The target is a lipocalin-like domain-containing protein.

Target sequence: MDDLVDAWNLRDFTATRGDHTTQPLGDKPSGMLLYTAHGWMSALLTASPDTATGTSSAEADDGGKPRKTVKTVAYAGRWERTADGLVLHHVRYSHYAPWTGTTLQRAVRQNADELELTATGAGGYRLGMLWQRARA

Starting binder: QSLLDELEELMNNAKDPFIAEMAFAEFLNLINVLDKLAADGDDDDGEDEEEYRRALRIARAFVDDLKREAQ

Here is the predicted structure of the unmutated complex.
Amino acid sequence: MDDLVDAWNLRDFTATRGDHTTQPLGDKPSGMLLYTAHGWMSALLTASPDTATGTSSAEADDGGKPRKTVKTVAYAGRWERTADGLVLHHVRYSHYAPWTGTTLQRAVRQNADELELTATGAGGYRLGMLWQRARA
Amino acid sequence: QSLLDELEELMNNAKDPFIAEMAFAEFLNLINVLDKLAADGDDDDGEDEEEYRRALRIARAFVDDLKREAQ
Repeated sequence: MDDLVDAWNLRDFTATRGDHTTQPLGDKPSGMLLYTAHGWMSALLTASPDTATGTSSAEADDGGKPRKTVKTVAYAGRWERTADGLVLHHVRYSHYAPWTGTTLQRAVRQNADELELTATGAGGYRLGMLWQRARA
Repeated sequence: QSLLDELEELMNNAKDPFIAEMAFAEFLNLINVLDKLAADGDDDDGEDEEEYRRALRIARAFVDDLKREAQ
């Protein structure tokens, strides 16, 4: 049985570039990741309630108009493990439309109650998501 | 063209989904910094302004790197 099959609560979401690490969803993000034994997955990640909706205007070229941004990621689809230990998320449905039809790759590191999913790229850029197994 | 506009273009148009994810994460990071500046109106503005300028420098360099990789 694949140990990923369960529900997982979001504990942290980080973006790292060299020595610089930020928390795009704040220091208290929330959310849930579901993996089913039949190959379905669903992910919801959001900023804490007091920062979940953001507005900015400082760099707008058209007179400083604010931008409304919902700080939430939601997608679902299929999942599978690769022979070299990655998990693939084959996105069928996404709150963020450009992800639909793509495959997101995650390196997996886990112990009994914690699951760390990471994506890395050129230049040492890294997205990290820390999950904790949900308790009923 | 603002950094937020450039990041939004990468989020929407990059062929590599990882580049789109990185652009999205940085977009949110800049929004967080701007929201913090808007919320703070006291003497700590100097620290927040310095953090904002550092975040902008990092974002500009990163956007340039992402555009090269999306090529």

All structures and outcomes here were computed by a prediction model and may not reflect real binding.

## Design 1

With Pro17 to Ala, Phe24 to Leu, Leu28 to Ala and Ile58 to Phe, the complex was predicted to form far less readily than with the starting binder, our initial reference. The model could not place it reliably. Shrinking Phe24 and Leu28 in helix 2 may have cost their packing on target Val73, Pro24 and Lys71, but no mutation could be singled out.

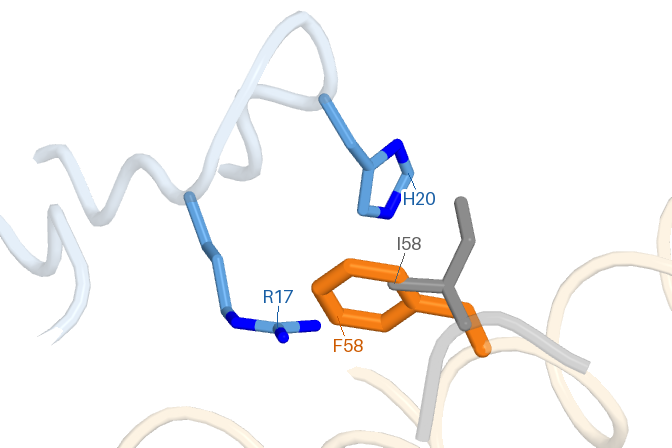
Ile58 to Phe near target Arg17 and His20, with the old side chain gray, the new one orange and the target's residues blue. Throughout, dashed lines are the polar contacts of just the one model drawn; the discussion ignores those that don't recur across predictions.

## Design 2

Asp5 to Glu, Ile31 to Glu and Ile58 to Val sent predicted binding downward. Glu31 gained a salt bridge to target Lys71, but Val58 no longer rested against target His20. Helix 1 also lost both salt bridges to target Arg67, from positions 5 and 8, which perhaps outweighed the gain.

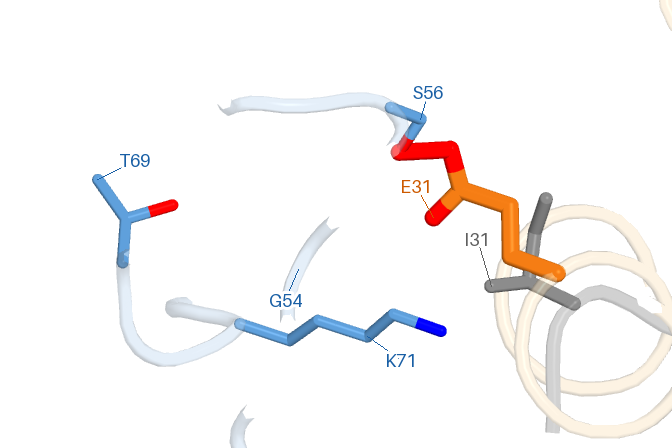
Ile31 to Glu, with target Gly54, Ser56, Thr69 and Lys71.

## Design 3

Given Ala25 to Val, Phe27 to Gln, Asp35 to Asn and Arg54 to Glu, the model expected greatly diminished binding. Val25 reached target Phe13, Pro24 and Leu127, but the binder shifted. Neutral Asn35 gave up the salt bridge to target Lys71, and helix 1 came away from target Arg67.

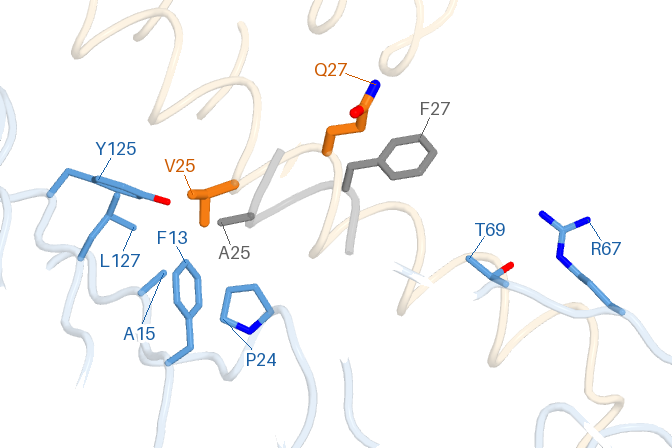
Ala25 to Val and Phe27 to Gln, with target Phe13, Pro24, Arg67 and Leu127.

## Design 4

Gln1 to Lys, Asp5 to Ala, Leu28 to Trp and Leu34 to Tyr looked like a major downgrade in silico. Trp28 spread over target Pro24, Leu25 and Lys71 through Val73, possibly displacing binder Phe24, which lost Val73. Ala5 had no charge to offer target Arg67. Broader contact at one position did not rescue the set.

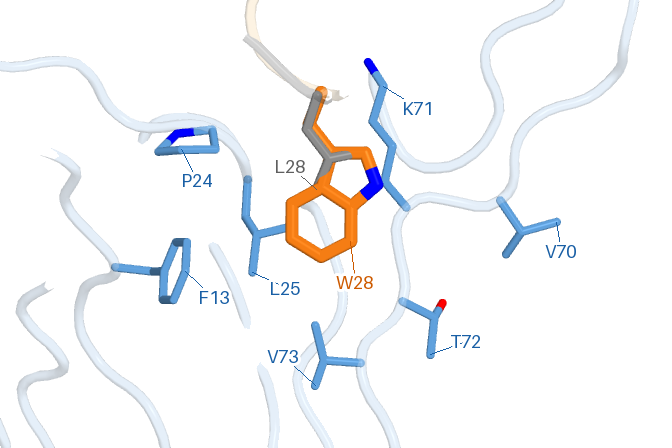
Leu28 to Trp, with target Pro24, Leu25, Lys71, Thr72 and Val73.

## Design 5

For Leu3 to Phe, Leu34 to Gln and Phe62 to Tyr, the prediction was essentially flat. Tyr62 in helix 3 kept the ring's contacts with target Arg17 and Tyr125. Gln34 let go of target Ser56 and Ala58, suggesting that this loop contact mattered little.

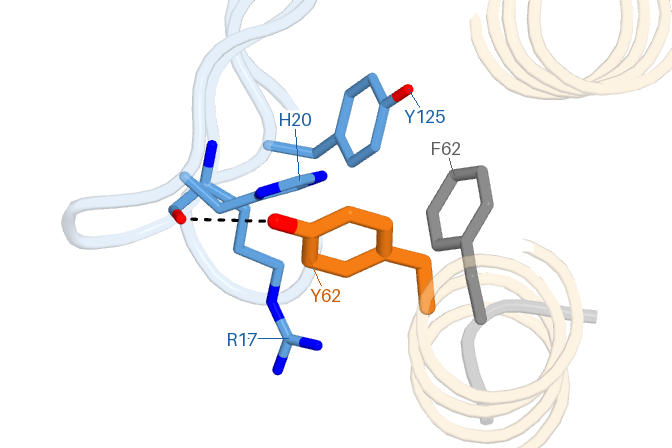
Phe62 to Tyr, with target Arg17, His20 and Tyr125.

## Design 6

With Phe27 to Arg, Tyr52 to Arg and Phe62 to Asp, the complex was predicted to form about as readily. Asp62 traded packing on target Tyr125 for a salt bridge to target Arg17, while Arg27 brought positive charge close to target Arg67. Gains and losses may have cancelled.

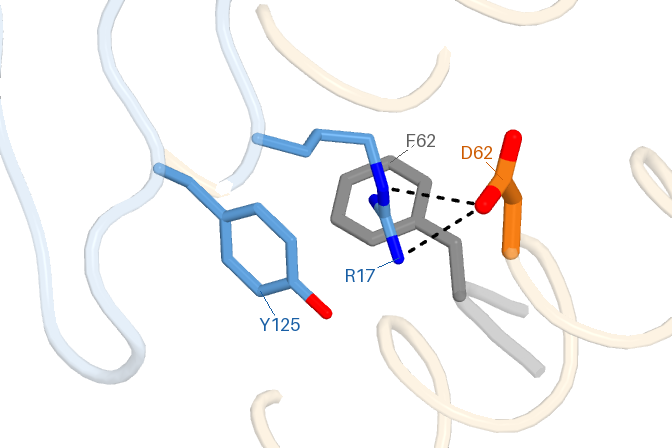
Phe62 to Asp, with target Arg17 and Tyr125.

## Design 7

Glu8 to Leu and Ala25 to Pro drove predicted binding sharply down. Leu8 could not pair with target Arg67, and binder Leu4 and Asp5 lost that residue too. Pro25 lay against target Leu127, but proline lacks the backbone NH a helix needs and may have strained helix 2.

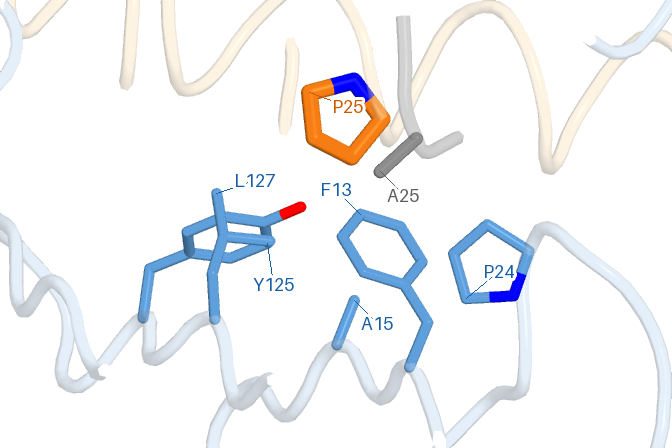
Ala25 to Pro, with target Phe13, Ala15, Pro24, Tyr125 and Leu127.

## Design 8

Given Phe18 to Tyr, Glu21 to Met, Asn32 to Asp and Leu34 to Ile, the model expected much poorer binding and found no convincing arrangement. In the reference, Phe18 lay across target Ala119 to Gly121, and Glu21 paired with target Arg106. Adding a hydroxyl to the former or removing the latter's charge could each have hurt.

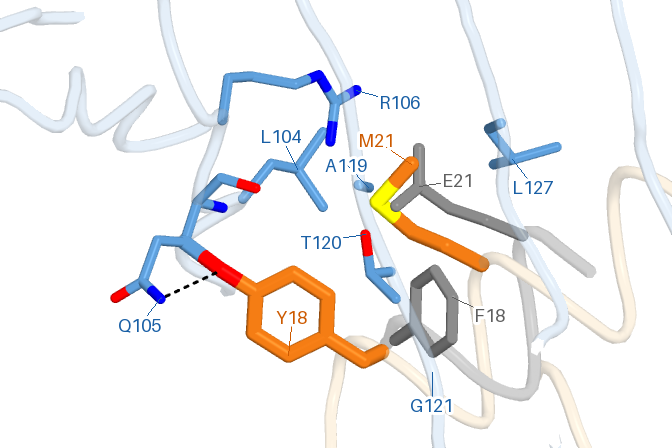
Phe18 to Tyr and Glu21 to Met, with target Leu104, Arg106, Ala119 to Gly121 and Leu127.

## Design 9

Leu28 to Ile and Ile58 to Leu came out as a computed downgrade. Position 28 still met target Pro24 and Lys71, and position 58 still met target His20, so the contacts did not explain the decline.

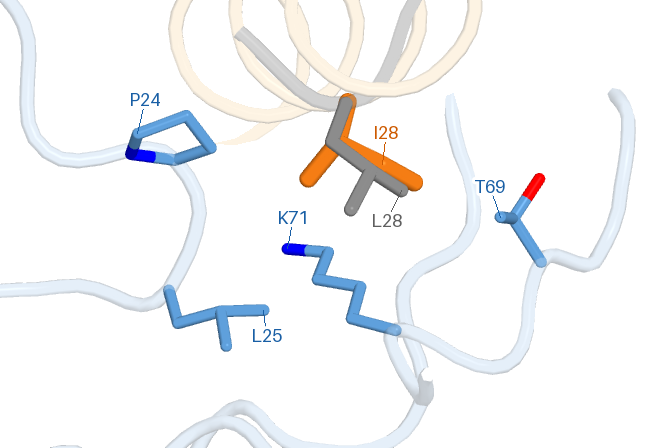
Leu28 to Ile, with target Pro24, Leu25, Thr69 and Lys71.

## Design 10

For Asn12 to Asp, Phe27 to Tyr, Asn32 to Asp and Asp35 to Gly, the model called binding level. Gly35 surrendered the salt bridge to target Lys71, but Asp32, one turn away, took it over, a plausible compensation. Position 12 still hydrogen-bonded to target Tyr96.

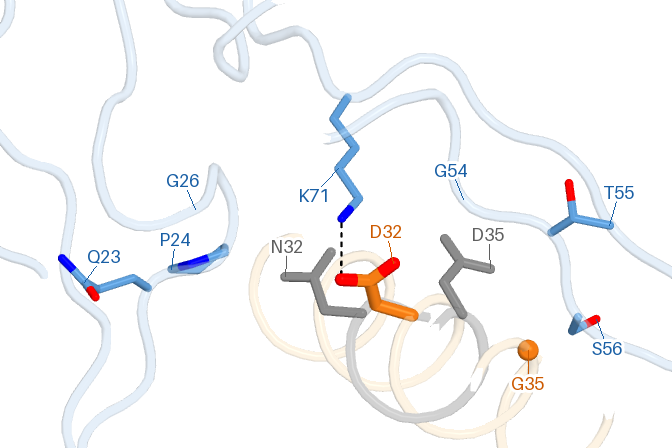
Asn32 to Asp and Asp35 to Gly, with target Pro24, Gly54, Thr55, Ser56 and Lys71.

## Design 11

With Pro17 to Ala, Ala20 to Lys, Ala25 to Phe and Leu66 to Met, the complex was predicted to form more readily, and this became the reference. Where Ala25 had only grazed the target, Phe25 nestled against Phe13, Pro24, Val73, Trp99 and Leu127. Filling that hydrophobic hollow was the likeliest benefit, although Met66 also gained target Ala122 and Tyr125. Ala17 kept its contact with target Thr102, and Lys20 made only glancing ones.

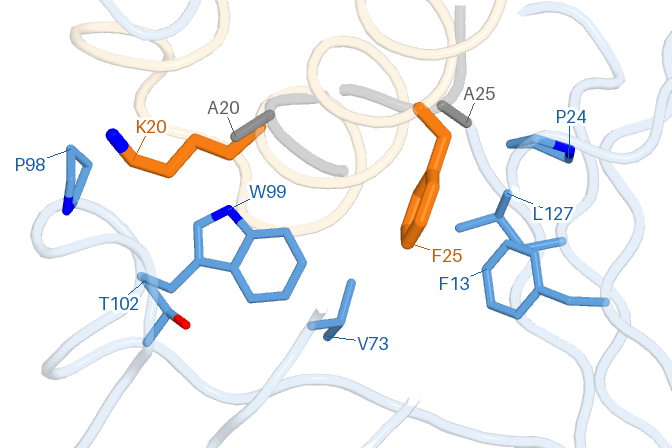
Ala25 to Phe and Ala20 to Lys, with target Phe13, Pro24, Val73, Trp99, Thr102 and Leu127.

## Design 12

Ile31 to Thr and Ile58 to Leu moved predicted binding in neither direction. The smaller Thr31 lost its packing on target Arg67, while Leu58 settled more closely against target His20. The reference stayed as it was.

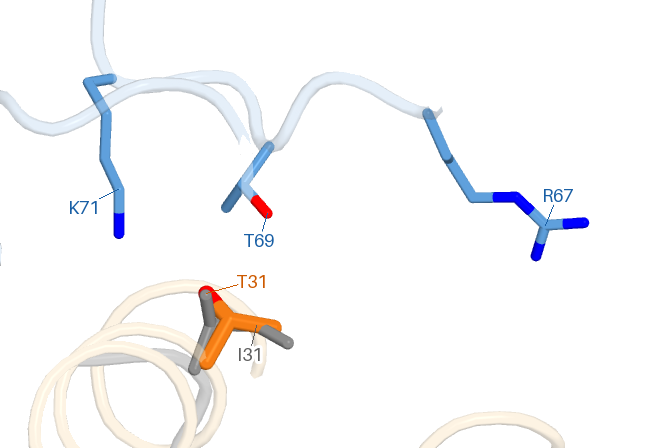
Ile31 to Thr, with target Arg67, Thr69 and Lys71.

## Design 13

Given Met22 to Phe, Phe27 to Tyr and Ile58 to Leu, the model expected improved binding, and all three were carried forward. Phe22 kept target Tyr125 and Leu127 and added Ala15 and Arg17, its flat ring probably suiting these strands. Leu58 met target Arg17 and His20, while Tyr27 eased off target Arg67. Both had appeared in neutral designs, which pointed toward Phe22 without isolating it.

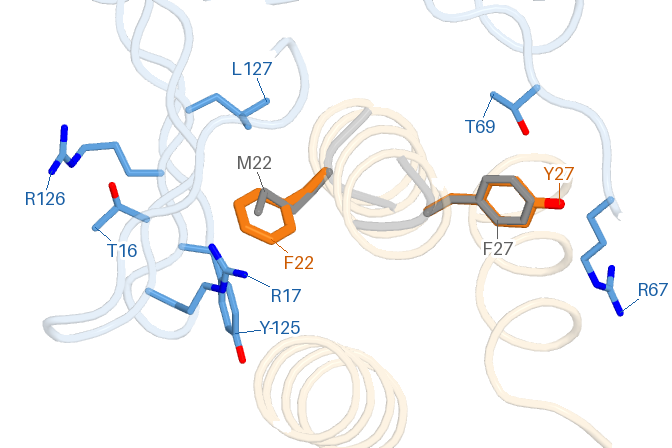
Met22 to Phe and Phe27 to Tyr, with target Arg17, Arg67, Tyr125 and Leu127.

## Design 14

Glu21 to Ile and Glu69 to Lys looked like a severe downgrade in silico. Ile21 retained packing on target Trp99, Leu104 and Leu127 but lost the salt bridge to Arg106, probably leaving that charge unpaired beside a hydrophobic group. Lys69 still touched target Ala122, though its charge reversal may have contributed, and binder Glu26 lost its bridge to target Arg17.

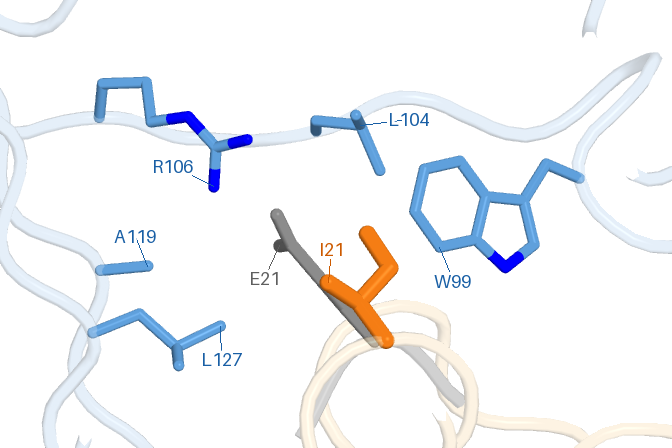
Glu21 to Ile, with target Trp99, Leu104, Arg106, Ala119 and Leu127.

## Design 15

For Glu26 to Gln, Ile31 to Glu, Asp35 to Lys and Phe62 to Leu, the predicted call was little change. Positions 26 and 35 lost their salt bridges to target Arg17 and Lys71, and Glu31 made no lasting contact. New backbone hydrogen bonds, from Leu62 to target Tyr125 and binder Arg54 to target His20, may have compensated.

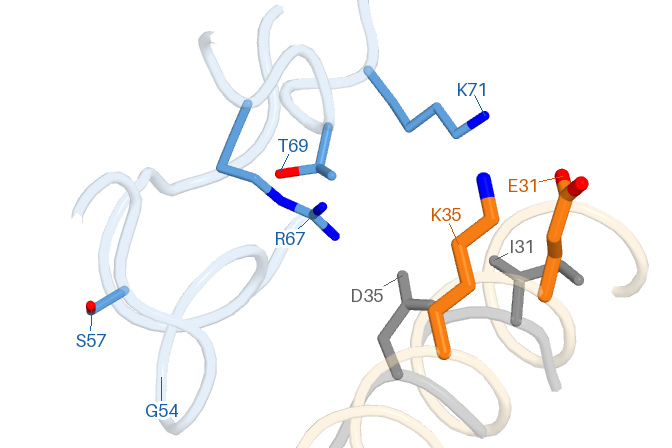
Asp35 to Lys and Ile31 to Glu, with target Gly54, Arg67, Thr69 and Lys71.

## Design 16

With Leu4 to Asp, Asp5 to Tyr, Phe62 to Met and Glu69 to Lys, the complex was predicted to form far less readily, and no dependable placement emerged. Leu4 and Asp5 had both held target Arg67, so helix 1 was a suspect. So was Lys69, which this design shared with design 14.

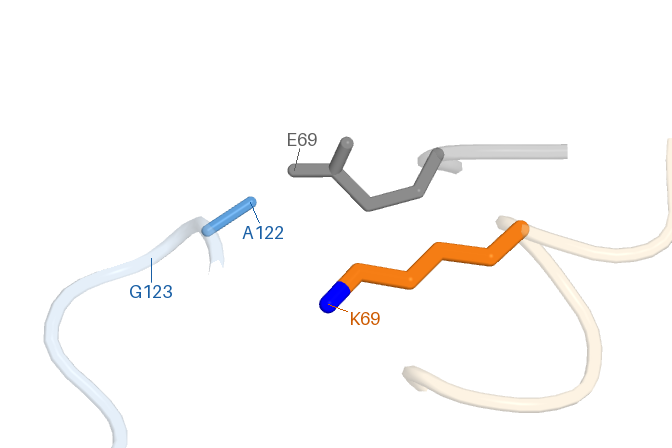
Glu69 to Lys laid onto the reference pose, with target Ala122 and Gly123.

## Design 17

Asn29 to His and Asp35 to Arg moved predicted binding upward, giving a new reference. His29 kept target Thr22 and added Pro24. Arg35 abandoned the salt bridge and sat near the like charge of target Lys71, but its long side chain lay against target Ala58 and Thr69. Binder Leu28 also gained target Leu25 and Val70. The added packing apparently outweighed the repulsion.

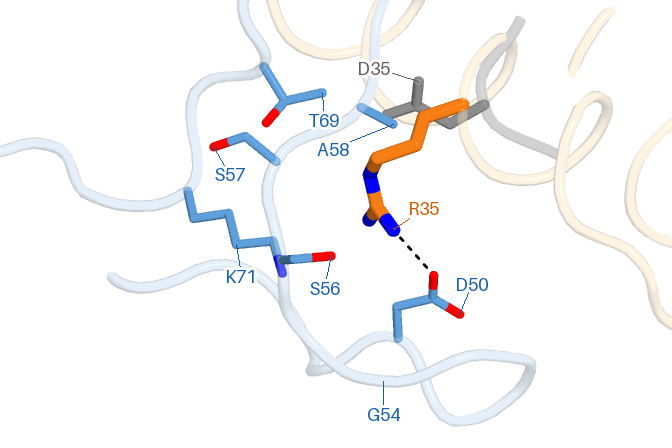
Asp35 to Arg, with target Gly54, Ala58, Thr69 and Lys71.

## Design 18

Given Phe24 to Tyr, Leu28 to Ile and Asp44 to Ala, the model expected largely unaltered binding, and none was kept. Tyr24 gained a hydrogen bond to target His95 but lost Val73, and Ile28 lost target Leu25, perhaps an even trade. Loop position 44 stayed clear of the target.

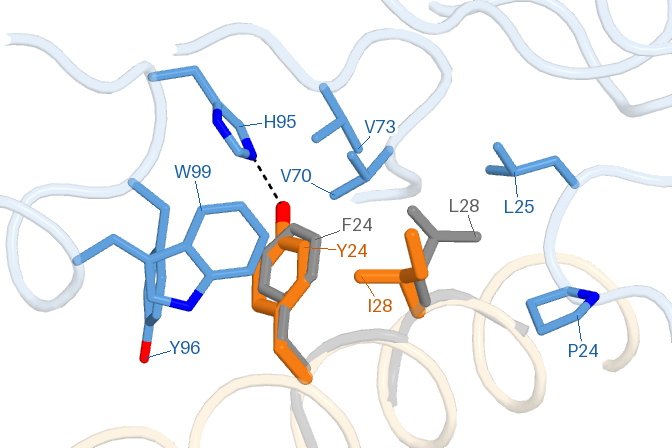
Phe24 to Tyr and Leu28 to Ile, with target Leu25, Val70, Val73, His95, Tyr96 and Trp99.

## What the predictions favor

Design 17, which included the mutations of designs 11 and 13, was the best overall. It had a confidently modelled interface and far better predicted binding than the start.

Final binder: QSLLDELEELMNNAKDAFIKEFAFFEYLHLINVLRKLAADGDDDDGEDEEEYRRALRLARAFVDDMKREAQ

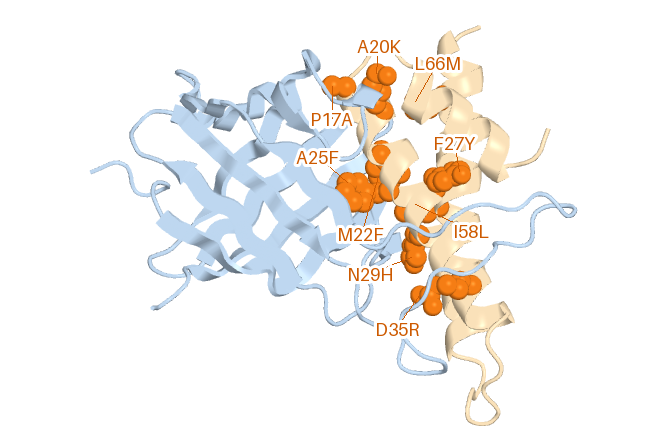
The final complex, with the target pale blue, the binder pale orange and side chains that differ from the start as orange spheres.

Mutations always came in groups, so each preference is an inference. The predictions favor an aromatic face on helix 2: Phe18 over target Ala119 to Gly121, Phe22 against target Tyr125 and Leu127, Phe24 or Tyr24 by target His95 and Tyr96, and Phe25 among target Phe13, Val73 and Trp99. Within that face they favor Glu21, paired with target Arg106. On helix 1, they favor Leu4, Asp5 and Glu8 around target Arg67.

Further along, the best design used Leu28, His29 and Arg35 to pack against target loops and a strand, and Leu58 to meet target Arg17 and His20. Positions 27, 31, 34 and 62 accepted varied chemistry, and a salt bridge to target Lys71 was dispensable. The changes to avoid are those seen only in designs predicted to bind worse, chiefly removing the charge at 21, replacing the acids at 5 or 8, proline at 25, alanine or tryptophan at 28, and lysine at 69.